# Tuning an antibody Fv against a Rhodococcus LuxR family regulator

Our target is a LuxR family transcriptional regulator from Rhodococcus: MTTASLDHLRPPQIHAVPGQAHPMARGLRRPHLSPREIEVLLHWLRCDSKNEVAAGLFLSIGTVNTHLARIRTKYRDVGRSAPTKAALVARAVQDGLIELHEL

We start from this Fv, numbered sequentially along each chain: VH: QVQLPESGPRLVKPSETLSLTCSVSGESVSSISSWWTWIRQHPGKGLEWIGNILGRRYTDYSPSLKTRLTISIDTSKNQFYLRLNSATAADTAVYYCARFGPPPTPSPIPRLAMDVWGQGTTVTVSS VL: DIVMTQSPLSLPVTPGEPASISCRSSQSLLDSDGYSDLDWYLQKPGQSPQLLIYLASNRASGVPDRFSGSGSGTYFTLKISRVEAEDVGVYYCMQSDDIPFTFGQGTKVEIK

Co-folded model of the target and the binder:
């Protein structure tokens, strides 16, 4: 998939205010997803059904569901619940796994 | 064929930033099919994973290096980068870039591995 | 971190004879899909590492069939059915089940 890059601009650096010792300047907490979980997630976001994900990754539907459940649990554990596919799309965009214009 | 030559200064002074470039040909660096990876090998030692980047800005870093480490991409040049701040002699190593991606075999198992590696570049951190 | 332990660390071999290298992980690499995220790499003298085996048992493209991988969970084996002179180098196992990815210490294979 080829997209025109809008990132030739460098991300701005965030400079902490001296003397502050609280977490407000941190980015969103990111769950610790395994490479396999990311593979399943990215396929799920591009497919209309779990059957398509299972076929594309050579997994059973049960295994796809197990991975999605673990992904959702990991997002919930960092305070960023994703109970629906639309919520998972939002999380993936927020975390930089996909860009909105690629969907 | 994907190719991944590394480049950058071979001598870095202590406390300065170690900066390397991996030039990717044969695949877009922004492809979400592959993670772009840095690995290093200290003199006479084994391999150590440093980190990877998927797509535009999704990074995973080795916990031991995370506070000093940045991996980024430039899609217009089709390159990805390693920056390691506050270099010390302990950062002296051969640095490899690699693709963590689906091997090119016609396998029914679409799984990821480090199937393409750069030639490696030696970086020495000393006065 | 998942610790990967290889044995032996040095393996002198006679060409034409079999060789075996083991790799043990500090926790199971078995995923719910039944596969273990364990790869084998060979670094020949003066070269970059190259992929030999992925998912414990799948040979990478161009890898001769004298190389085979087996194992699951926490214990894995790389076998060379008949060692050739070109097989010398350092063999590494690596897990990609969890971040950070970790390698074994390496097994140096050399001709007696």
């Amino acid at each position: 998939m080829t997209t025109a890059s809008l990132d030739h601009l460098r991300p701005p650096q965030i400079h902490a205010v001296p003397g502050q010792a609280h977490p407000m300047a941190r980015g969103l907490r990111r769950p610790h997803l395994s490479p396999r979980e990311i593979e399943v997630l990215l396929h799920w976001l591009r497919c209309d059904s779990k059957n398509e994900v299972a076929a594309g990754l050579f997994l059973s539907i049960g295994t796809v569901n197990t991975h999605l459940a673990r992904i959702r649990t990991k997002y919930r554990d960092v305070g960023r619940s994703a109970p629906t596919k639309a919520a998972l799309v939002a999380r993936a965009v927020q975390d930089g796994l996909i860009e909105l214009h690629e969907l | 064929q994907v190719q991944l030559p590394e480049s950058g200064p071979r001598l870095v002074k202590p406390s300065e930033t170690l900066s390397l470039t991996c030039s990717v040909s044969g695949e877009s660096v922004s492809s979400i099919s592959s993670w772009w990876t840095w690995i290093r090998q200290h003199p006479g030692k084994g391999l150590e994973w440093i980190g990877n980047i998927l797509g535009r800005r999704y990074t995973d870093y080795s916990p031991s290096l995370k506070t000093r480490l940045t991996i980024s991409i430039d899609t217009s040049k089709n390159q990805f980068y390693l920056r390691l701040n506050s270099a010390t002699a302990a950062d002296t190593a051969v640095y490899y870039c690699a693709r963590f991606g689906p091997p090119p075999t016609p396998s029914p198992i679409p799984r990821l591995a480090m199937d393409v590696w750069g030639q490696g570049t030696t970086v020495t951190v000393s006065s | 971190d998942i610790v990967m332990t290889q044995s032996p660390l040095s393996l002198p071999v006679t060409p034409g004879e079999p060789a075996s290298i083991s790799c043990r992980s500090s926790q199971s690499l078995l995923d719910s899909d039944g596969y273990s995220d364990l790869d084998w790499y060979l670094q020949k003298p003066g070269q970059s590492p190259q992929l030999l085996i992925y998912l414990a048992s799948n040979r990478a493209s161009g890898v001769p069939d004298r190389f085979s991988g087996s194992g699951s969970g926490t214990y894995f084996t790389l076998k060379i059915s008949r060692v050739e002179a070109e097989d010398v180098g350092v063999y590494y196992c690596m897990q990609s089940d969890d971040i950070p990815f970790t390698f074994g210490q390496g097994t140096k294979v050399e001709i007696k």

Nothing here is measured in a laboratory; structures and binding effects alike are computed predictions.

## CDR-H2 and the light-chain loops

Let's begin with VH R57I and VL S96L, which together give a large predicted loss. In the starting design, VH Arg57 in CDR-H2 forms a salt bridge with target Glu99, hydrogen-bonds to the backbone of Val93 and rests against Gly96. VL Ser96 in CDR-L3 only grazes target Pro35. Both positions turn hydrophobic, but the mutant cannot be placed reliably, so we cannot say which matters. The starting design remains the incumbent, our best so far.

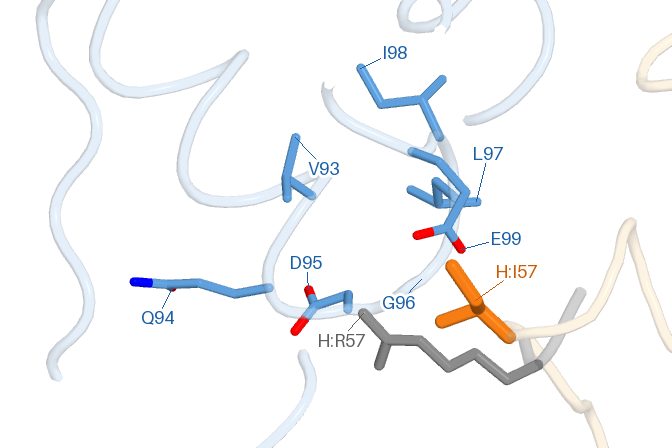
VH R57I, with the mutant laid onto the earlier pose, shows the old side chain in gray, the new in orange and target Val93 through Glu99 in blue. Here and below, any dashes link polar atoms that lie close in one sampled model; the text counts only contacts that most of the models share.

Now take VH F100Y, VH P104K and VL S32V, a combination predicted to be beneficial. In CDR-L1, VL Ser32 only brushes the target, whereas valine settles against target Thr66 and His67, although neighboring VL Asp31 loses its hydrogen bond to His67. In CDR-H3, VH Tyr100 lies against target Pro35 as phenylalanine did, and position 104 makes no lasting contact either way. Valine's packing is a plausible explanation, though it is not tested alone. All three mutations enter the incumbent.

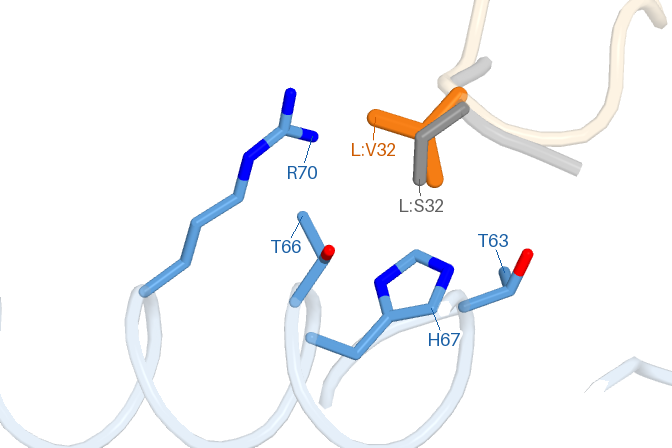
VL S32V is shown with target Thr63, Thr66, His67 and Arg70.

With VH I32F, R56G and Y58R, we get a poorer predicted binder. VH Tyr58 hydrogen-bonds to target Arg30 and nestles among Ile38, Asp95, Gly96 and Leu97; arginine trades all that for a hydrogen bond to the backbone of Leu33. VH Gly56 gives up a salt bridge with target Glu102, and the pose moves. In CDR-H1, VH Phe32 touches more of the target than isoleucine did, apparently without compensating. The incumbent stands.

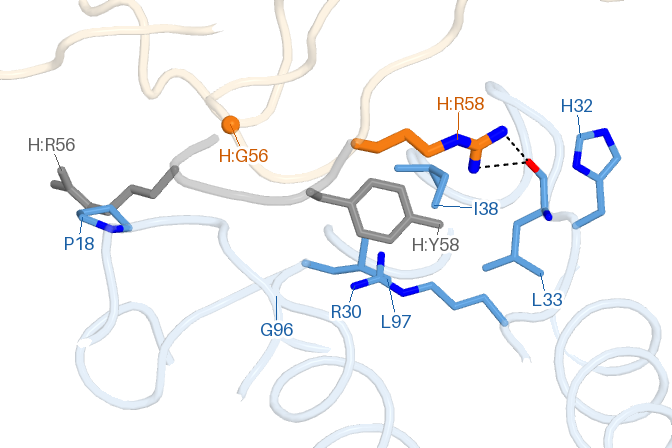
VH Y58R and R56G appear with target residues including Arg30, Leu33, Ile38 and Leu97.

## Around target Arg36 and Glu39

Pairing VH L112K with VL D33E is predicted to stabilize the complex. VH Leu112 in CDR-H3 has no persistent contact in the incumbent, while lysine forms a salt bridge with target Glu39. VL Glu33 keeps aspartate's salt bridge with target Arg36 and its contact with Leu59, and the longer side chain also hydrogen-bonds to His67. The pose adjusts, bringing VL Val32 against target Arg70 and loosening some CDR-H2 contacts. Either mutation could account for the gain, and we keep both.

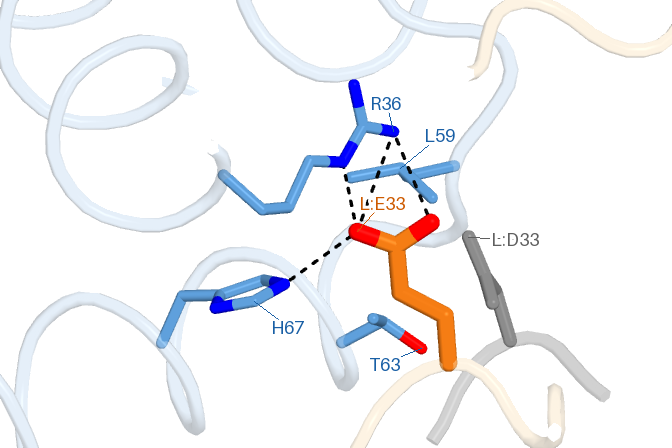
VL D33E is shown with target Arg36, Leu59, Thr63 and His67.

Over in CDR-L3, VL D97L with D98E is predicted to be neutral. Position 97 skims target Ser34 as either residue, and position 98 loses a faint contact with target His32. The salt bridge from VH Lys112 to target Glu39 also disappears without an evident net cost, so we should be cautious about its worth. We keep the incumbent.

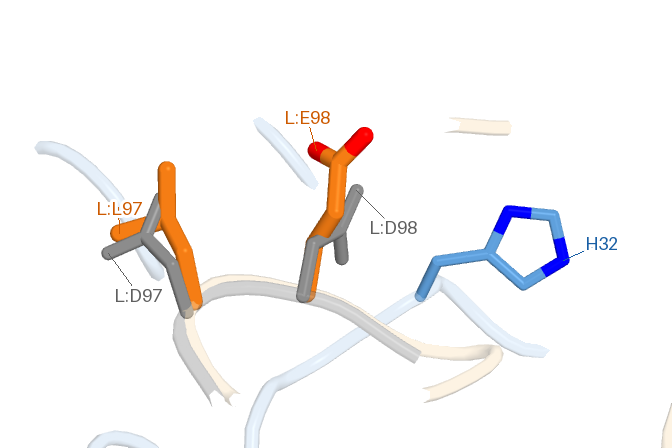
VL D97L and D98E appear beside target His32.

Next come VH W35Y and P110D with VL V32S and E33D, and these are predicted to be strongly deleterious. In CDR-H1, the smaller VH Tyr35 keeps target Pro35 but loses Ile38. VH Asp110 in CDR-H3 puts a negative charge near target Glu39, which probably repels it. VL Ser32 exchanges valine's packing for a hydrogen bond to target Arg70, while VL Asp33 still bonds to Arg36 and His67. The pose shifts, and with several possible causes, none of the mutations is retained.

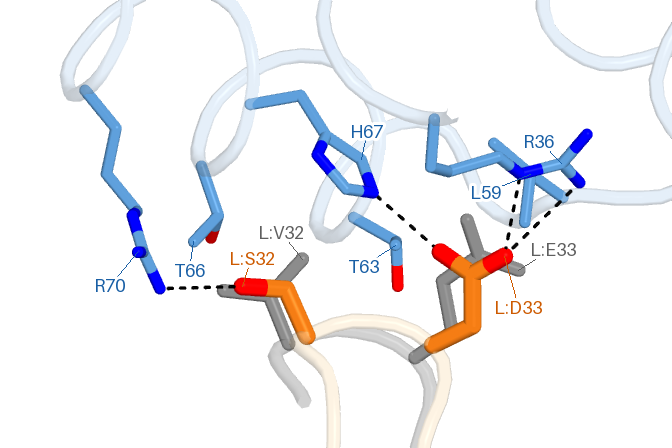
VL E33D and V32S are shown with target residues including Arg36, Thr66, His67 and Arg70.

Consider VH P110V and M114L with VL N58I and D97L: here we have a predicted gain. VH Val110 preserves proline's backbone hydrogen bond to target Arg36 and lies against Leu57 instead of Phe58, a reasonable match of hydrophobic side chains. VH Ile32 also regains target Leu42 and Arg46. Neither VH 114 nor VL 58, in CDR-L2, holds a contact before or after, and VL 97 still only skims target Ser34. Valine makes the visible difference, but the credit belongs to the set, which becomes our incumbent.

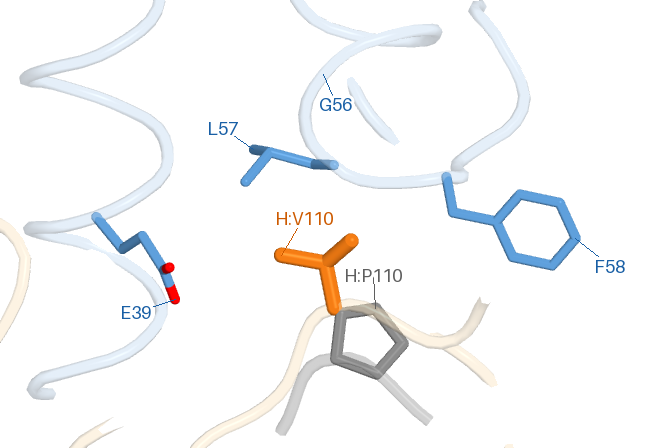
VH P110V is shown with target Glu39, Gly56, Leu57 and Phe58.

VH R57L plus R111D is predicted to destabilize the complex greatly. VH Leu57 replaces the salt bridge to target Glu99 with packing along Leu97, Ile98 and Glu99. You might expect VH Asp111 to suit target Arg36, since the original arginine lies against that like charge. Yet aspartate makes no stable contact, the pose shifts, and VH Tyr58 and Val110 lose some packing. The arginine's contact may be worth more than its repulsion costs. We discard the pair.

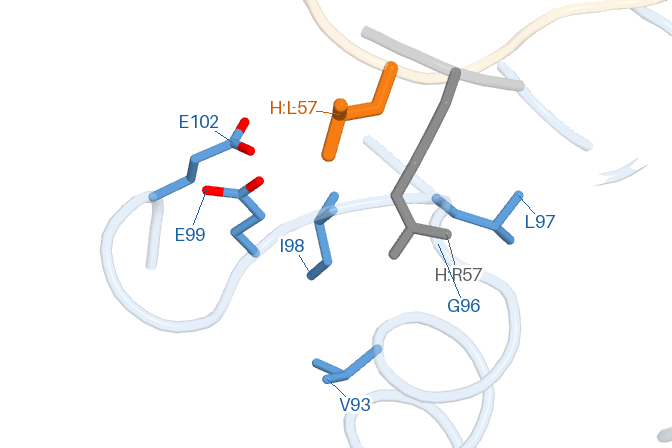
VH R57L appears with target residues including Gly96, Leu97, Ile98 and Glu99.

## The heavy-chain loops and CDR-L1

Combining VH I32F and Y58Q with VL E33F makes a much poorer predicted binder. These mutations remove the VH Tyr58 ring from its site near target Arg30 and Leu97, take away the acid facing target Arg36, and enlarge the side chain against Leu42 and Arg46. No trustworthy pose emerges, so the new contacts are unknown. The incumbent stays.

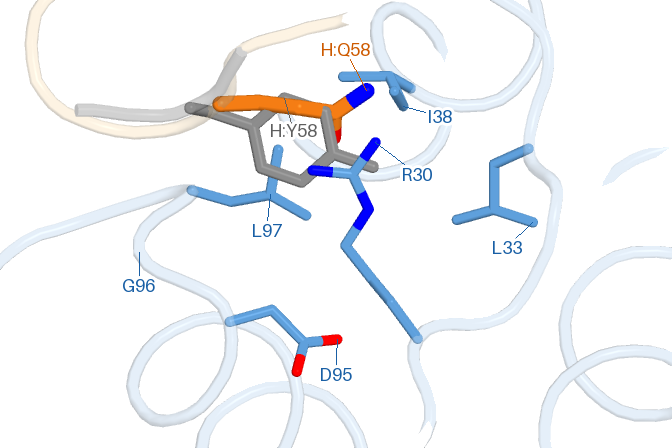
VH Y58Q, with the mutant laid onto the earlier pose, is shown with target residues including Arg30, Ile38 and Leu97.

For VH Y58L and V110N with VL V32L, the predicted loss is large. VH Leu58 still touches target Ile38 and Leu97, but loses Arg30, Asp95 and Gly96. Meanwhile, VH Asn110 adds a hydrogen bond to the backbone of target Gly56, and VL Leu32 keeps valine's partners. That points toward the missing tyrosine, although VH Ile32 also loses its packing. Nothing carries forward.

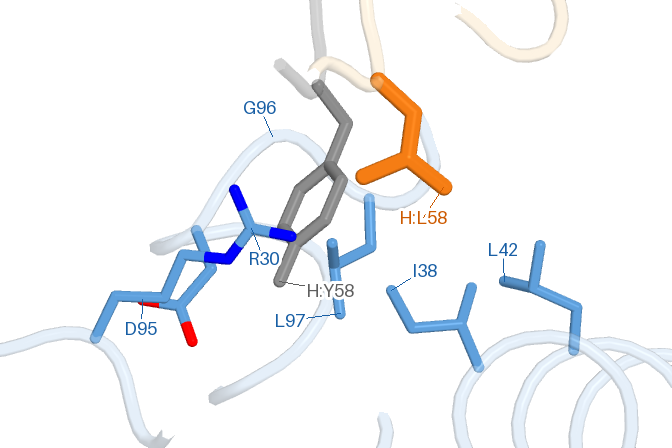
VH Y58L appears with target residues including Arg30, Ile38, Asp95 and Leu97.

What about VH Y100D, V110P and K112I with VL D98Q? They are predicted to be highly deleterious. The mutant gives up the ring against target Pro35, the valine against Leu57 and the lysine paired with Glu39, and alters the aspartate that now hydrogen-bonds to target His32. Its placement is too uncertain to explain further, and we set it aside.

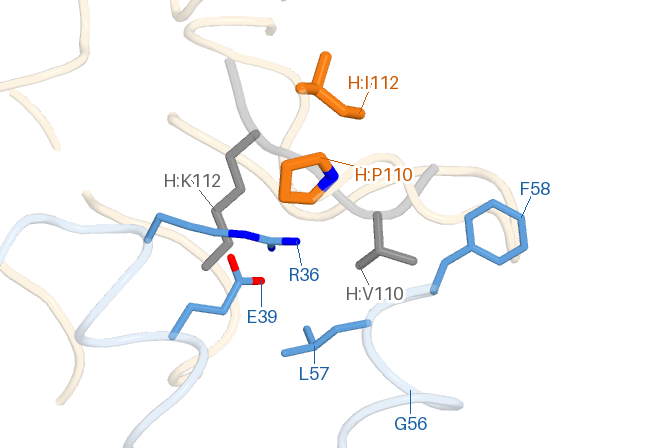
VH V110P and K112I, with the mutant laid onto the earlier pose, are shown with target Arg36, Glu39, Gly56, Leu57 and Phe58.

Introducing aromatics through VH I109F and VL V32Y, D98Y and F101Y brings a large predicted loss. VH Phe109 loses isoleucine's contact with target Phe58. VL Tyr32 hydrogen-bonds to target Arg70 but leaves Thr66, and neighboring VL Glu33 loses some packing. VL Tyr98 no longer holds target His32, while VL Tyr101 stays on Pro35. The extra bulk may fit poorly, and the incumbent is unchanged.

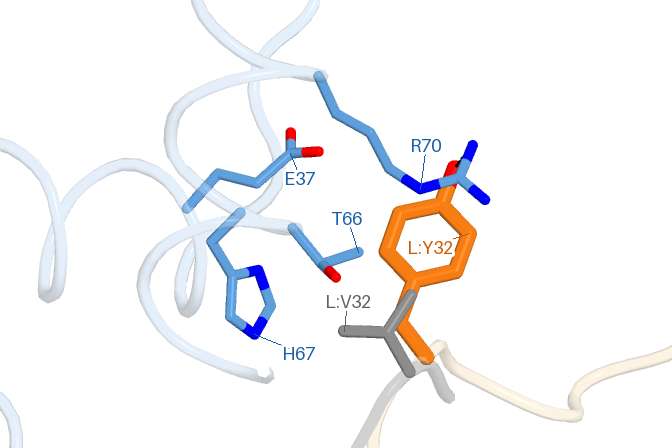
VL V32Y is shown with target Glu37, Thr66, His67 and Arg70.

The mutant carrying VH Y58H, D60A and P108M is a far poorer predicted binder. Like leucine, VH His58 keeps only target Ile38 and Leu97. VH Ala60 cannot form aspartate's salt bridge with target Arg30, and the backbone hydrogen bond from VH Thr59 to that arginine goes too. VH Met108 meets target Phe58 as proline did. Releasing Arg30 is the likeliest cause, and we stay with the incumbent.

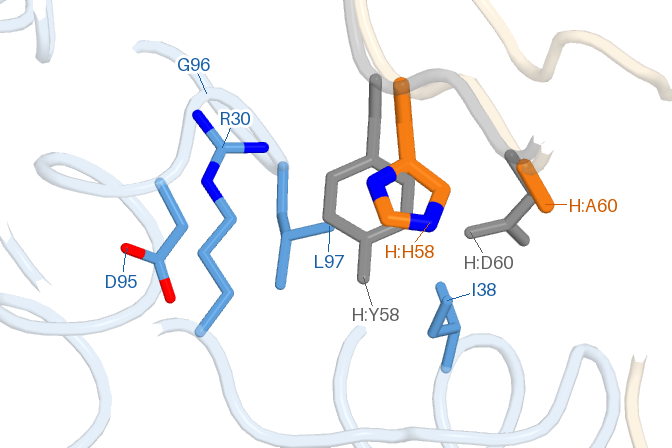
VH Y58H and D60A appear with target Arg30, Ile38, Asp95, Gly96 and Leu97.

## CDR-H2, CDR-H3 and CDR-L3

Now try VH R57E with VL D98V, a pair predicted to be neutral. VH Glu57 still rests on target Gly96 but loses the salt bridge with Glu99, and VL Val98 loses the hydrogen bond to target His32. Even with a charge reversed, little changes overall, which suggests neither bond is essential. The incumbent holds its place.

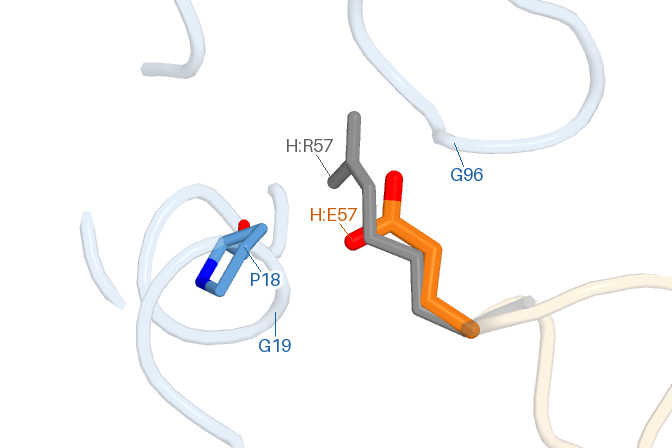
VH R57E, with the old binder laid onto the new pose, is shown with target Pro18, Gly19 and Gly96.

VH Y100D together with VL D98S is predicted to destabilize the complex. The small, charged VH Asp100 leaves target Pro35, and VL Ser98 lets go of target His32. VH Tyr58 and VL Ile99 also lose some packing. Since we just saw the His32 bond go at no apparent cost, the lost ring is the stronger suspect. Neither mutation is kept.

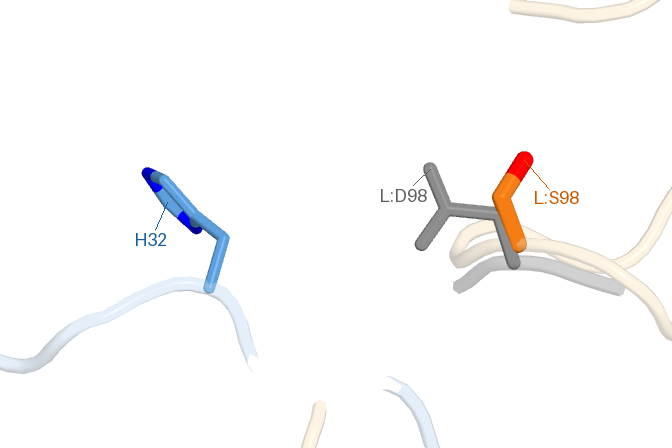
VL D98S appears beside target His32.

With VH V110L and R111F, we see a large predicted loss. VH Leu110 keeps the backbone hydrogen bond to target Arg36, but its side chain moves from Leu57 to Arg36. VH Phe111, like aspartate earlier, finds no lasting partner, and VH Tyr58 again loses target Asp95 and Gly96. This loop may need its particular shape here, so far as paired mutations can tell us. The incumbent remains.

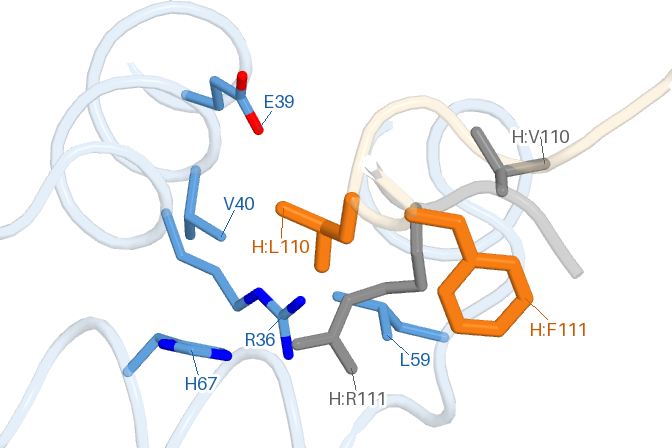
VH V110L and R111F, with the old binder laid onto the new pose, are shown with target residues including Arg36, Glu39 and Leu59.

VH R57N with VL I99H leaves predicted binding essentially unchanged. VH Asn57 only grazes target Gly96, but neighboring VH Arg56 takes over the salt bridge with Glu99, perhaps compensating. VL His99 keeps target Pro35 and loses His32. We retain the incumbent.

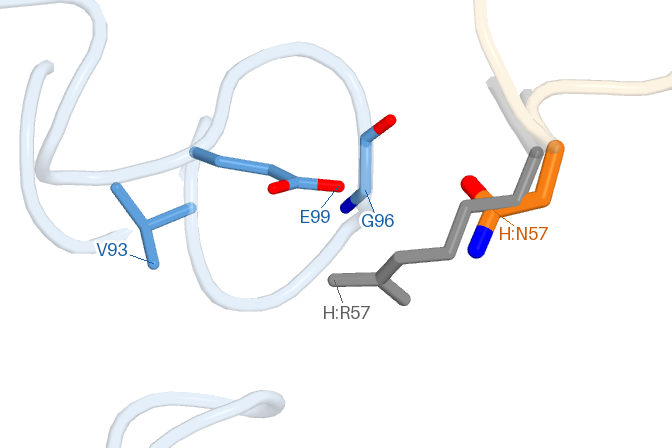
VH R57N is shown with target Val93, Gly96 and Glu99.

## The whole interface

Our best design carries VH F100Y, P104K, P110V, L112K and M114L, with VL S32V, D33E, N58I and D97L. It is a far better predicted binder than the start, and its interface is modelled with confidence.

Here is its sequence: VH: QVQLPESGPRLVKPSETLSLTCSVSGESVSSISSWWTWIRQHPGKGLEWIGNILGRRYTDYSPSLKTRLTISIDTSKNQFYLRLNSATAADTAVYYCARYGPPKTPSPIVRKALDVWGQGTTVTVSS VL: DIVMTQSPLSLPVTPGEPASISCRSSQSLLDVEGYSDLDWYLQKPGQSPQLLIYLASIRASGVPDRFSGSGSGTYFTLKISRVEAEDVGVYYCMQSLDIPFTFGQGTKVEIK

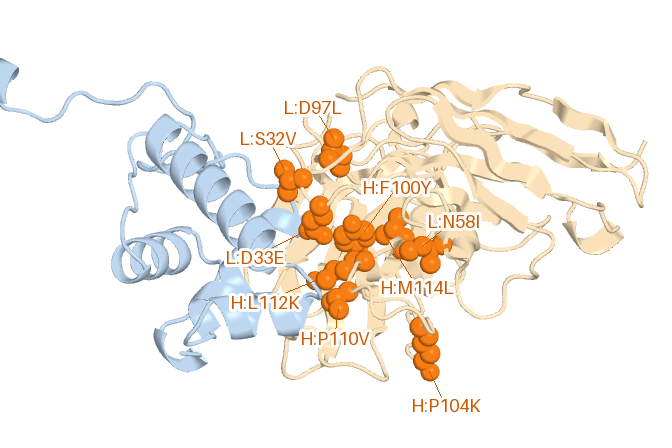
The final complex shows the target in pale blue, the binder in pale orange and side chains that differ from the start as orange spheres.

So what does this target want? Remembering that every mutation travels with others, the predictions favor tyrosine at VH 58, combining ring packing with a hydrogen bond to target Arg30, backed by VH Thr59 and Asp60. They favor hydrophobic cover around target Pro35, from VH Trp35, an aromatic at VH 100 and VL Phe101, with VH Ile32 against target Leu42 and Arg46.

Along CDR-H3, they favor Ile109 and Val110 against target Phe58 and Leu57, Arg111 beside Arg36 despite the like charge, and lysine at 112 opposite Glu39. In CDR-L1, they favor a compact valine at 32 against target Thr66, His67 and Arg70, and a glutamate at 33 reaching Arg36 and His67.

VL 97 and 98 look tolerant, and VH 57 accepts polar replacements, though both mutants with a hydrophobic residue there fare badly. The predictions argue against replacing VH Tyr58 or Arg111, putting acids at VH 100 or 110, and crowding the interface with larger aromatics.